# An antibody Fv against the helical face of a bacterial NIPSNAP protein

An aspartate stands out from one of the helices of this bacterial NIPSNAP family protein, within reach of both chains of an antibody Fv. The run starts from that Fv and tries substitutions on the parent sequence, meaning the best design so far. All the structures and binding effects described here are computed, and none has been measured.

Target: MQITCFIRYEIDPFQLDNFRAYADNWSRIIPRCGGHLVGYFLPHEGSNFVAWCLIAFDSLSAYETYRQRLRADADGRANFEWAQTQRFILREERQFTRTVDSTFAQPAQPALPVAPAPLTSPTE

Starting Fv: VH: QVQLVESGGGLIQPGGSLRLSCAVSGFTFSRVSMTWVRQAPGKGLEWVSVINDRGQTNYADSVVGRFTISRDNSKNTLYLQMNSLRAEDTAVYYCASTDEILYGVNALFYWGQGTLVTVSS VL: DIQMTQSPSTLSASVGDRVTITCRASQSILFRLAWYQQKPGKAPKLLIYDADELQSGVPSRFSGSGSGTEFTLTISSLQPDDFATYYCQQALQVNFYTFGQGTKVDIK

Here is the predicted structure of the unmutated complex.
């Protein structure tokens, strides 16, 4: 995957459930349109209104083909229309980045054992 | 083995109150949405109420203000408190659950056997 | 509110027949449709979720199709065990459930 699209959402924090459902609807639609959906990421700590979506592509030309398929997908259009009707997405920003391939989607590895931490003095 | 077991149904007079329970086992109860669905004799399925994994609730218009859904995650138990019962509340009441793995799927994967509530004078 | 309408309300068919049941939504629900089977005196059983995903343990003669507002449940070769009532359910709206009125399948 050569290109990763980062989508930053500012969402209505009172409609987080609606945004979660919106994101889950994309789980089938984005892949069948040719996007490699890396994931949707909801606010957890810090901001209560920022979410992310990462979608990877082989190239910018693959991205353009994906956009044509997405615009023609009836469920994709309905998902966008549903979000507009519910107004849970307040702002959306996109950034295209070049992927460092060796770091992309690495499998989890067992961490090395950690030695016990030294006892700390209770001076705080 | 997933298991949902309803209890607390019975015969009650109009205006009375009844509390239904649903005991759940076989999955992580705190991770799913729980629902009550009822079926009047010879009729179709009617959604009654839902409570999600964060404790948010919603109700059908026919029961709002009279019924209260709740859950006790420490006991793996879903409840339905039914007040001001009417004859049209007569039905088999099912509890049902979403799946803990398929997070975005709002289908009802697991169902209890149902408990009968009869409201008659 | 999303309303779900099934057709037909009742049908009669013979063992081996191809049976189709239609469900229509009053507005688009994308692919978020579930199908249930209910036999007399029993709880409903999930057959299909997300329009076309077959639930574990459901025979392969059952299939679902459609998206948007129109959906179809198909039984490719009706068996005696398939005598039941079938319900569709919209699964788009969060914390809200709407069922179709049901389709009763009688064996001729």
């Amino acid at each position: 995957m050569q290109i990763t699209c980062f989508i930053r959402y500012e969402i209505d924090p009172f409609q987080l459930d609606n945004f979660r459902a919106y994101a889950d609807n994309w789980s089938r639609i984005i892949p069948r349109c040719g996007g490699h959906l890396v994931g949707y990421f909801l606010p957890h700590e810090g901001s209560n209104f920022v979410a992310w979506c990462l979608i990877a592509f082989d190239s910018l030309s693959a991205y353009e083909t994906y956009r044509q398929r997405l615009r023609a997908d009836a469920d994709g259009r309905a998902n966008f229309e549903w979000a507009q009707t519910q107004r849970f997405i307040l702002r959306e920003e996109r950034q295209f980045t070049r992927t460092v391939d060796s770091t992309f989607a690495q499998p989890a590895q067992p961490a090395l054992p950690v030695a016990p931490a030294p006892l700390t003095s209770p001076t705080e | 083995q997933v298991q949902l077991v309803e209890s607390g149904g019975g015969l009650i007079q109009p205006g009375g109150s009844l509390r239904l329970s649903c005991a759940v086992s076989g999955f992580t109860f705190s991770r799913v949405s729980m629902t009550w669905v009822r079926q009047a004799p010879g009729k179709g399925l009617e959604w009654v109420s839902v409570i999600n994994d964060r404790g948010q609730t919603n109700y059908a218009d026919s029961v709002v203000g009279r019924f209260t859904i709740s859950r006790d995650n420490s006991k793996n138990t879903l409840y339905l408190q039914m007040n001001s019962l009417r004859a049209e509340d007569t039905a088999v009441y099912y509890c049902a659950s979403t799946d803990e793995i398929l997070y975005g799927v709002n289908a009802l994967f697991y169902w209890g056997q149902g408990t009968l509530v009869t409201v008659s004078s | 509110d999303i309303q779900m309408t099934q057709s037909p309300s009742t049908l009669s068919a013979s063992v081996g027949d191809r049976v189709t049941i239609t469900c229509r939504a009053s507005q688009s629900i994308l692919f978020r449709l579930a199908w249930y089977q209910q036999k007399p005196g029993k709880a409903p059983k999930l057959l299909i979720y997300d329009a076309d995903e077959l639930q574990s343990g459901v025979p392969s003669r059952f299939s679902g199709s459609g998206s948007g507002t129109e959906f179809t449940l198909t039984i490719s070769s009706l068996q005696p065990d398939d005598f039941a009532t079938y319900y569709c359910q919209q699964a788009l709206q969060v914390n809200f459930y709407t069922f179709g009125q049901g389709t009763k399948v009688d064996i001729k």

Numbering runs sequentially along each chain, without an antibody scheme. The aspartate is the target's D17. In the starting model it forms a hydrogen bond with heavy-chain N52 and a salt bridge with heavy-chain R54, while light-chain V94 rests against it.

The light chain covers the rest of the site. Light-chain L30 and F31 lie across the surface around the target's N25, and light-chain R32 bonds to the target's D24 and N25. Light-chain D50, D52 and E53 gather around the target's R28.

## CDR-L1 and CDR-H2

The first variant, light-chain L30F, underperforms the parent sequence in silico. The phenylalanine covers the same target residues as the leucine: N25, D75, A78 and N79. Its neighbours adjust, with light-chain F31 leaving the target's I29 and touching D24, and light-chain R32 reaching the target's A21. The ring may be disturbing the loop without finding new surface of its own.

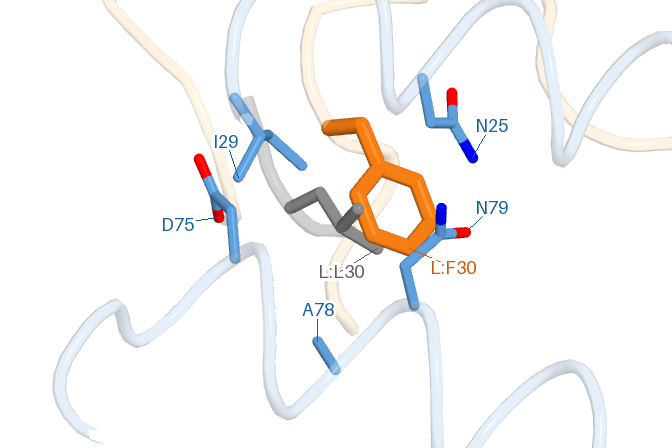
Light-chain L30F beside target N25, I29, D75, A78 and N79, with the old side chain gray, the new one orange and target residues blue. The close-ups each come from a single predicted structure, whose polar contacts are dashed; the text follows the consensus of the predictions, so the two can differ.

With heavy-chain Q56N, the design outperforms its parent in silico. The glutamine only grazes the target's D17, whereas the asparagine hydrogen-bonds to it, so the shorter side chain probably holds its amide at a better distance from the carboxylate. Elsewhere, heavy-chain R54 no longer sits close to the like-charged target R20, and light-chain R32 gives up its salt bridge to the target's D24. Q56N is carried forward.

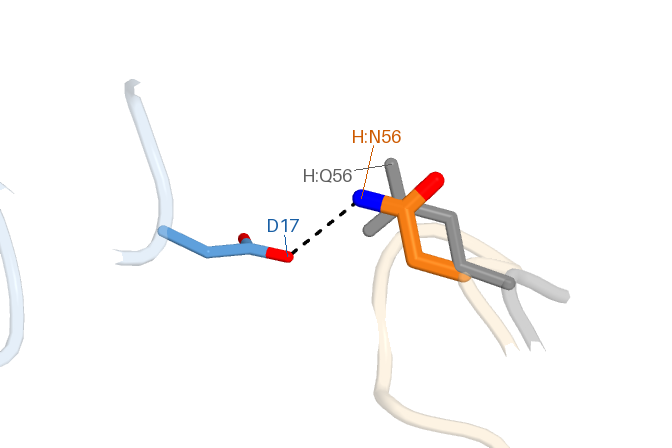
Heavy-chain Q56N with target D17.

Light-chain L30I underperforms in silico by a wide margin. The isoleucine keeps the target's N25, D75 and N79 but trades A78 for I29, which light-chain F31 loses. Light-chain R32 regains its salt bridge to the target's D24, but light-chain D50 comes close to that same acid, and heavy-chain N56 loses its bond to D17. In this background, a small change of shape seems to shift the whole Fv.

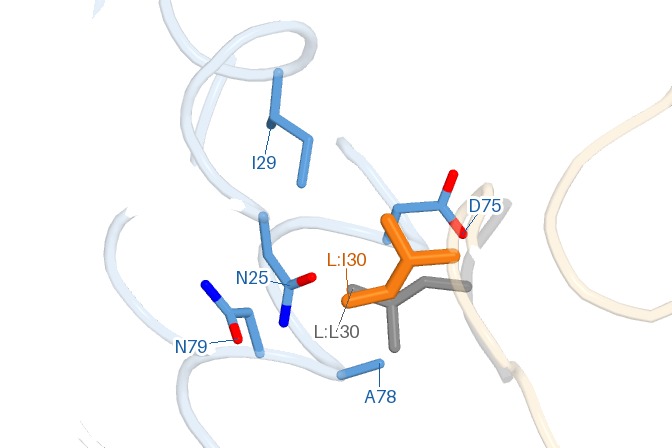
Light-chain L30I with target N25, I29, D75, A78 and N79.

## The rim around target R28 and D24

Light-chain E53Y performs on a par with the parent sequence in silico. The glutamate, paired with the target's R28 in the starting model, only brushes it in the current parent, and the tyrosine does no more. This charge appears dispensable, and the substitution is not kept.

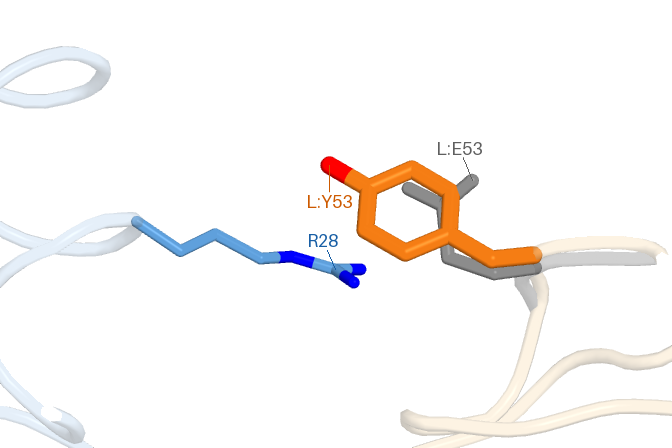
Light-chain E53Y with target R28.

Heavy-chain Y103V leaves performance in silico essentially unchanged. Tyrosine and valine each make only a glancing contact with the target's D24, so the ring probably has little to contribute. The tyrosine stays.

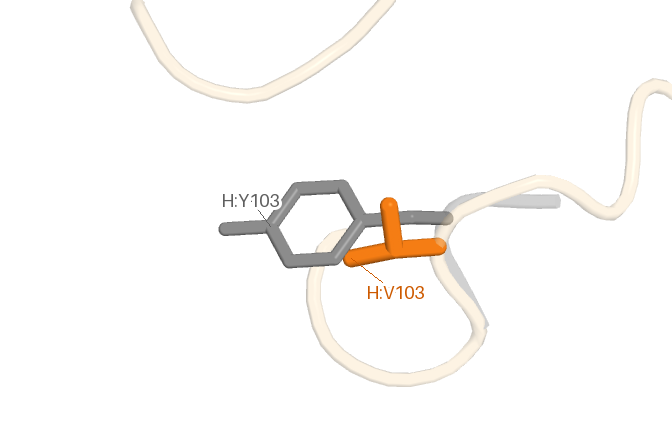
Heavy-chain Y103V, with no target residue near enough to be drawn.

## The heavy-chain loops and light-chain position 30

A variant combining heavy-chain R54H and G104T underperforms in silico. The arginine lies against the target's L16 and forms a salt bridge with D17, while the histidine, shorter and mostly uncharged, holds no lasting contact. The threonine adds packing against the target's R20 and D24 and a hydrogen bond to D24, and light-chain R32 recovers its salt bridge. Losing the arginine plausibly outweighs these gains, though neither substitution is tried alone.

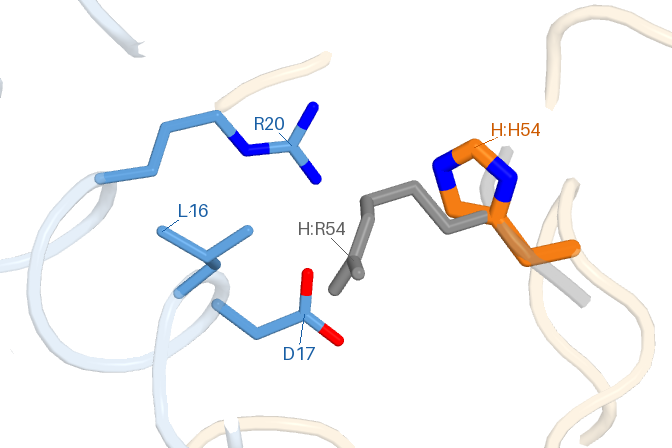
Heavy-chain R54H with target L16, D17 and R20.

Heavy-chain N52L together with light-chain L30I underperforms badly in silico. Leucine can touch the target's D17 but cannot hydrogen-bond to it as the asparagine does. Heavy-chain R54 and N56 also lose their bonds to D17, and the acidic heavy-chain D53 moves close to it. The isoleucine keeps the old contacts of light-chain L30, although light-chain F31 again leaves the target's I29. Since L30I alone already does poorly on this parent, the cost of N52L cannot be separated out.

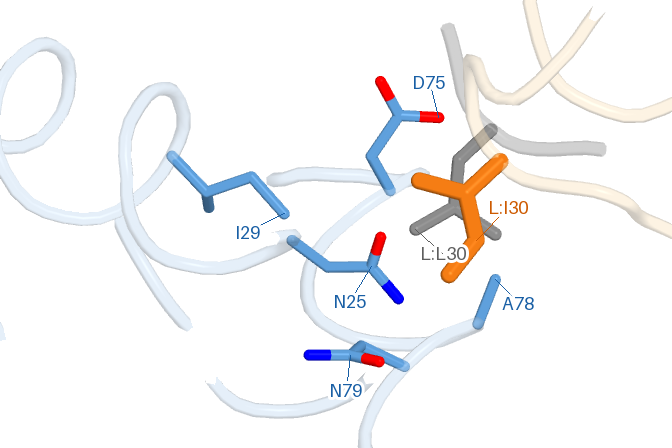
Light-chain L30I, one of this variant's substitutions, with target N25, I29, D75, A78 and N79.

Light-chain L30F, now on the parent carrying heavy-chain N56, greatly underperforms in silico. Once more the ring meets the same target residues as the leucine. Light-chain S28 gains a hydrogen bond to the target's D75, among other small additions, but heavy-chain N52, D53 and R54 lose contacts with the target's D17, R20 and L16, respectively. Extra bulk under the light chain may be tilting the heavy chain away.

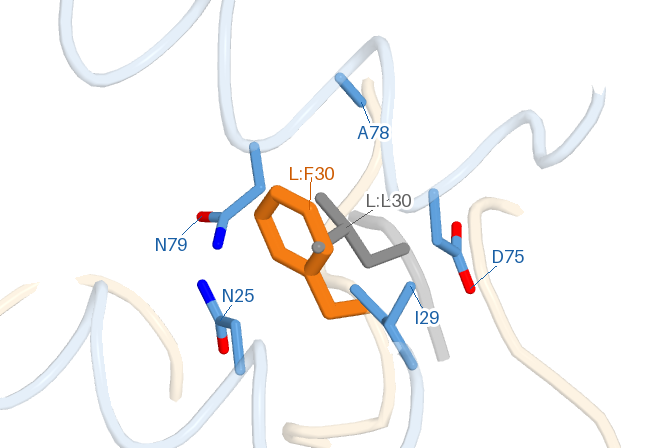
Light-chain L30F with target N25, I29, D75, A78 and N79.

## CDR-L3 and the surrounding loops

The light-chain L92Y variant outperforms the parent sequence in silico. The leucine skims the target's N25, and the tyrosine skims both N25 and W82. A longer aromatic side chain may fill the space toward the tryptophan, but such light contacts hardly explain the gain. L92Y joins the parent sequence.

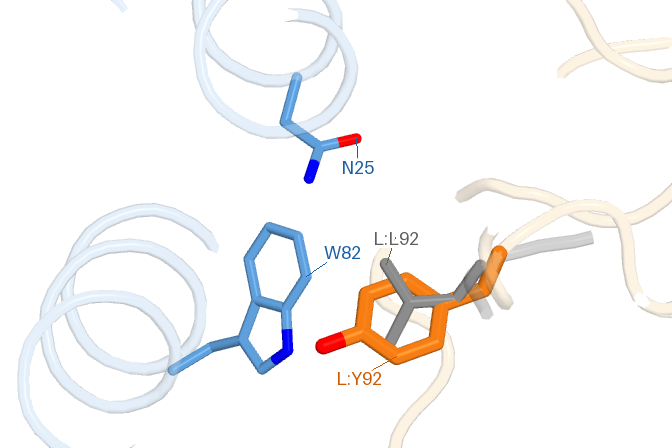
Light-chain L92Y with target N25 and W82.

Pairing heavy-chain N52D with R54L gives a variant that underperforms heavily in silico. The aspartate replaces a hydrogen bond to the target's D17 with a nearby negative charge. The leucine gives up the arginine's salt bridge and its packing against the target's L16, and only grazes D17 and R20. CDR-L3 loosens too: light-chain V94 leaves the target's N18 and W82, and light-chain N95 loses a hydrogen bond to D17. Both substitutions remove a partner of that carboxylate, so either or both could be responsible.

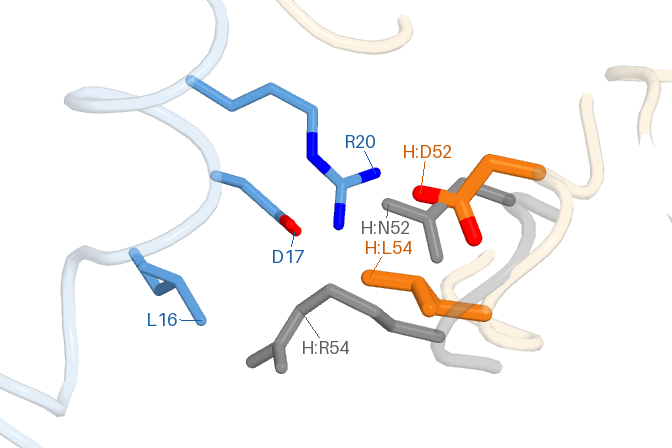
Heavy-chain R54L and N52D with target L16, D17 and R20.

Heavy-chain L102R with light-chain L30I outperforms the parent in silico. Neither leucine nor arginine at heavy-chain 102 makes a stable contact with the target. The isoleucine keeps the target's N25 and D75 while releasing A78 and N79, and light-chain S67, in the framework, gains a hydrogen bond to D75.

The contacts do not explain why isoleucine fares so differently here. Light-chain Y92 is now present and may change how the loop sits, or the new arginine may act indirectly. Both substitutions are carried forward, and neither can be credited alone.

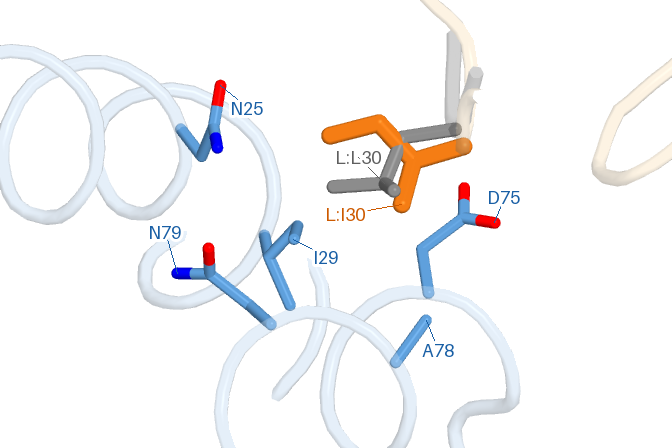
Light-chain L30I, from the variant that also has heavy-chain L102R, with target N25, I29, D75, A78 and N79.

Reverting the light chain with I30L and Y92L underperforms in silico. Leucine at 30 recovers the target's A78 and N79, leucine at 92 loses the faint contacts with A78 and W82, and light-chain S67 loses its bond to D75. Heavy-chain R102 is still present, so it is not enough by itself to sustain the parent's performance.

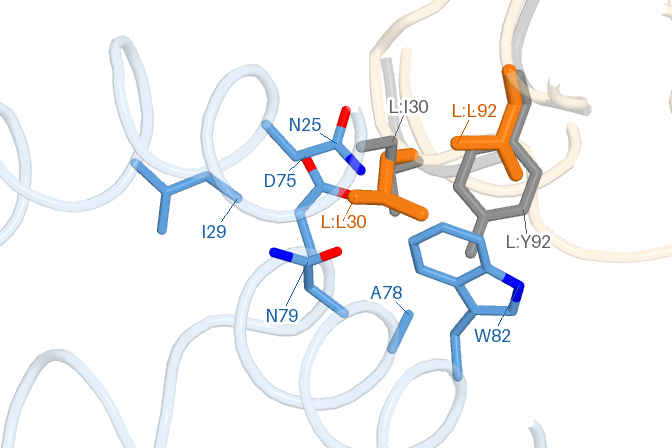
Light-chain I30L and Y92L with target N25, I29, D75, A78, N79 and W82.

## The light chain opposite target N25

Light-chain R32Y underperforms severely in silico. The arginine hydrogen-bonds to the backbone of the target's D24 and to N25, whereas with tyrosine the Fv cannot be placed reliably on the target. A rigid, neutral ring presumably cannot reproduce the bonds of a flexible side chain tipped with several donors.

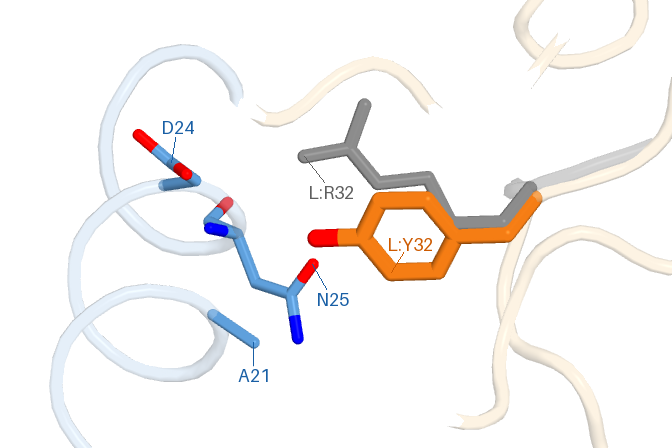
Light-chain R32Y, laid onto the earlier design's pose, with target A21, D24 and N25.

For light-chain Y92S, the variant underperforms its parent by a large margin in silico. The tyrosine lightly touches the target's N25, A78 and W82, while the serine keeps no consistent contact. Light-chain I30 picks up the target's N79, and light-chain S67 loses D75. A hydroxyl alone is apparently insufficient, and the ring's bulk may help support the neighbouring loop.

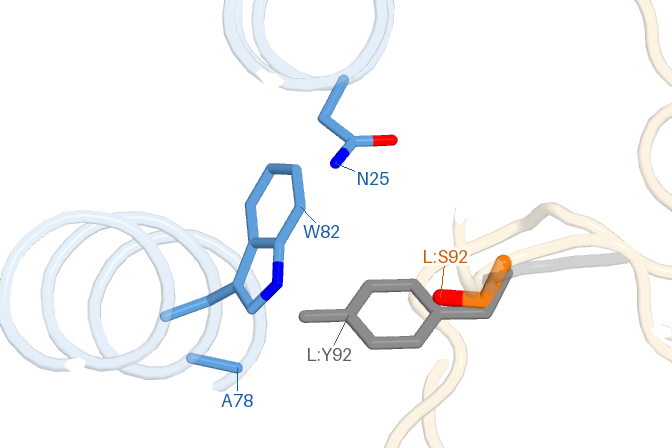
Light-chain Y92S with target N25, A78 and W82.

Light-chain Y92D also strongly underperforms in silico. The tyrosine's light contacts give way to a model with no dependable binding position, so there are no new contacts to inspect. Aspartate removes bulk and brings a charge toward the target's nonpolar A78 and W82. Across tyrosine, leucine, serine and aspartate, the larger side chains do better here.

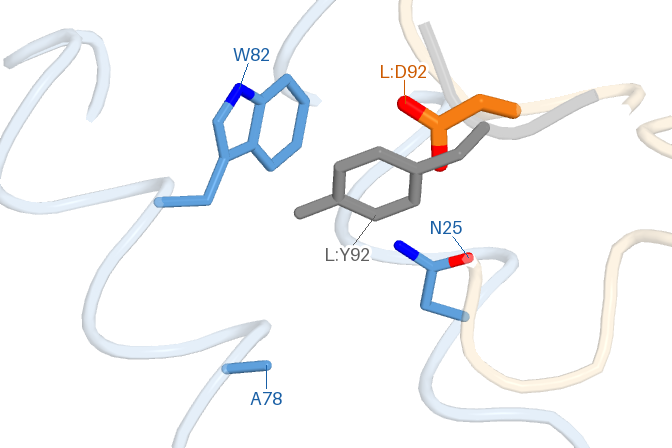
Light-chain Y92D with target N25, A78 and W82.

With light-chain I30D, the Fv underperforms drastically in silico. Isoleucine lies against the target's N25 and D75, but the aspartate variant yields no trustworthy arrangement of the complex. A carboxylate here would probably sacrifice that packing and be repelled by D75.

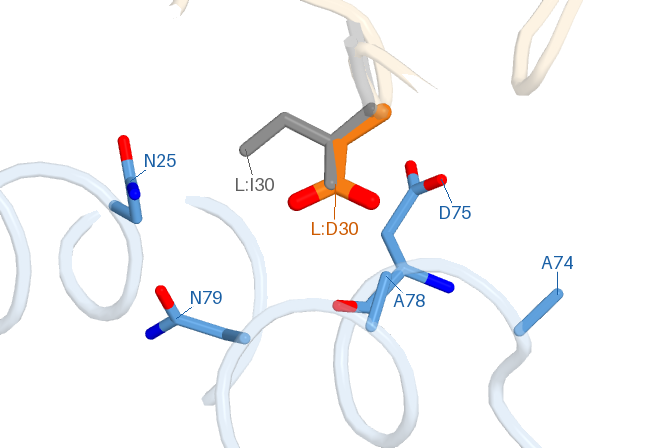
Light-chain I30D, laid onto the earlier design's pose, with target N25, A74, D75, A78 and N79.

## What the target wants

The best design carries heavy-chain Q56N and L102R with light-chain L30I and L92Y. It far outperforms the starting Fv in silico, and its interface is predicted with confidence.

Final Fv: VH: QVQLVESGGGLIQPGGSLRLSCAVSGFTFSRVSMTWVRQAPGKGLEWVSVINDRGNTNYADSVVGRFTISRDNSKNTLYLQMNSLRAEDTAVYYCASTDEIRYGVNALFYWGQGTLVTVSS VL: DIQMTQSPSTLSASVGDRVTITCRASQSIIFRLAWYQQKPGKAPKLLIYDADELQSGVPSRFSGSGSGTEFTLTISSLQPDDFATYYCQQAYQVNFYTFGQGTKVDIK

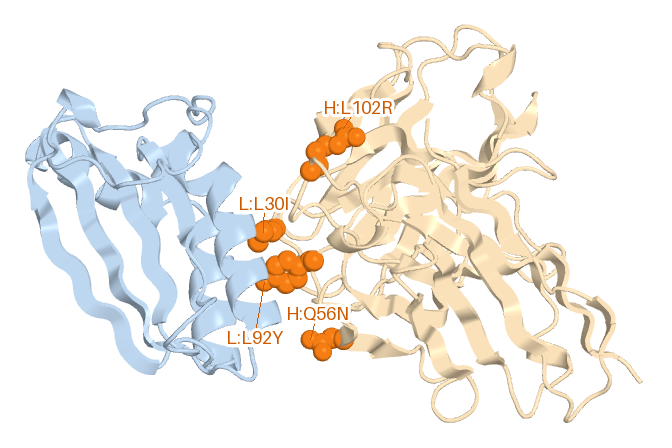
The whole final complex, with the target pale blue, the binder pale orange and the side chains that differ from the start as orange spheres.

Around the target's D17, the predictions favor hydrogen-bond donors and a positive charge: asparagines at heavy-chain 52 and 56 and light-chain 95, and arginine at heavy-chain 54. Variants that strip partners from this carboxylate all underperform, although each carries more than one substitution. Alongside, heavy-chain D53 pairs with the target's R20, and light-chain V94 covers D17, N18 and W82.

Around the target's N25, the predictions favor arginine at light-chain 32, a large aromatic residue at light-chain 92 and a medium-sized aliphatic one at light-chain 30. Isoleucine there is favored only in the background with light-chain Y92 and heavy-chain R102. Light-chain F31, D50 and D52 hold the target's R28 in the model but are never varied, while light-chain 53 and heavy-chain 103 tolerate the substitutions tried.

The predictions argue against phenylalanine or aspartate at light-chain 30, tyrosine at light-chain 32, small polar residues at light-chain 92, and acidic or nonpolar replacements for the residues that bond to the target's D17.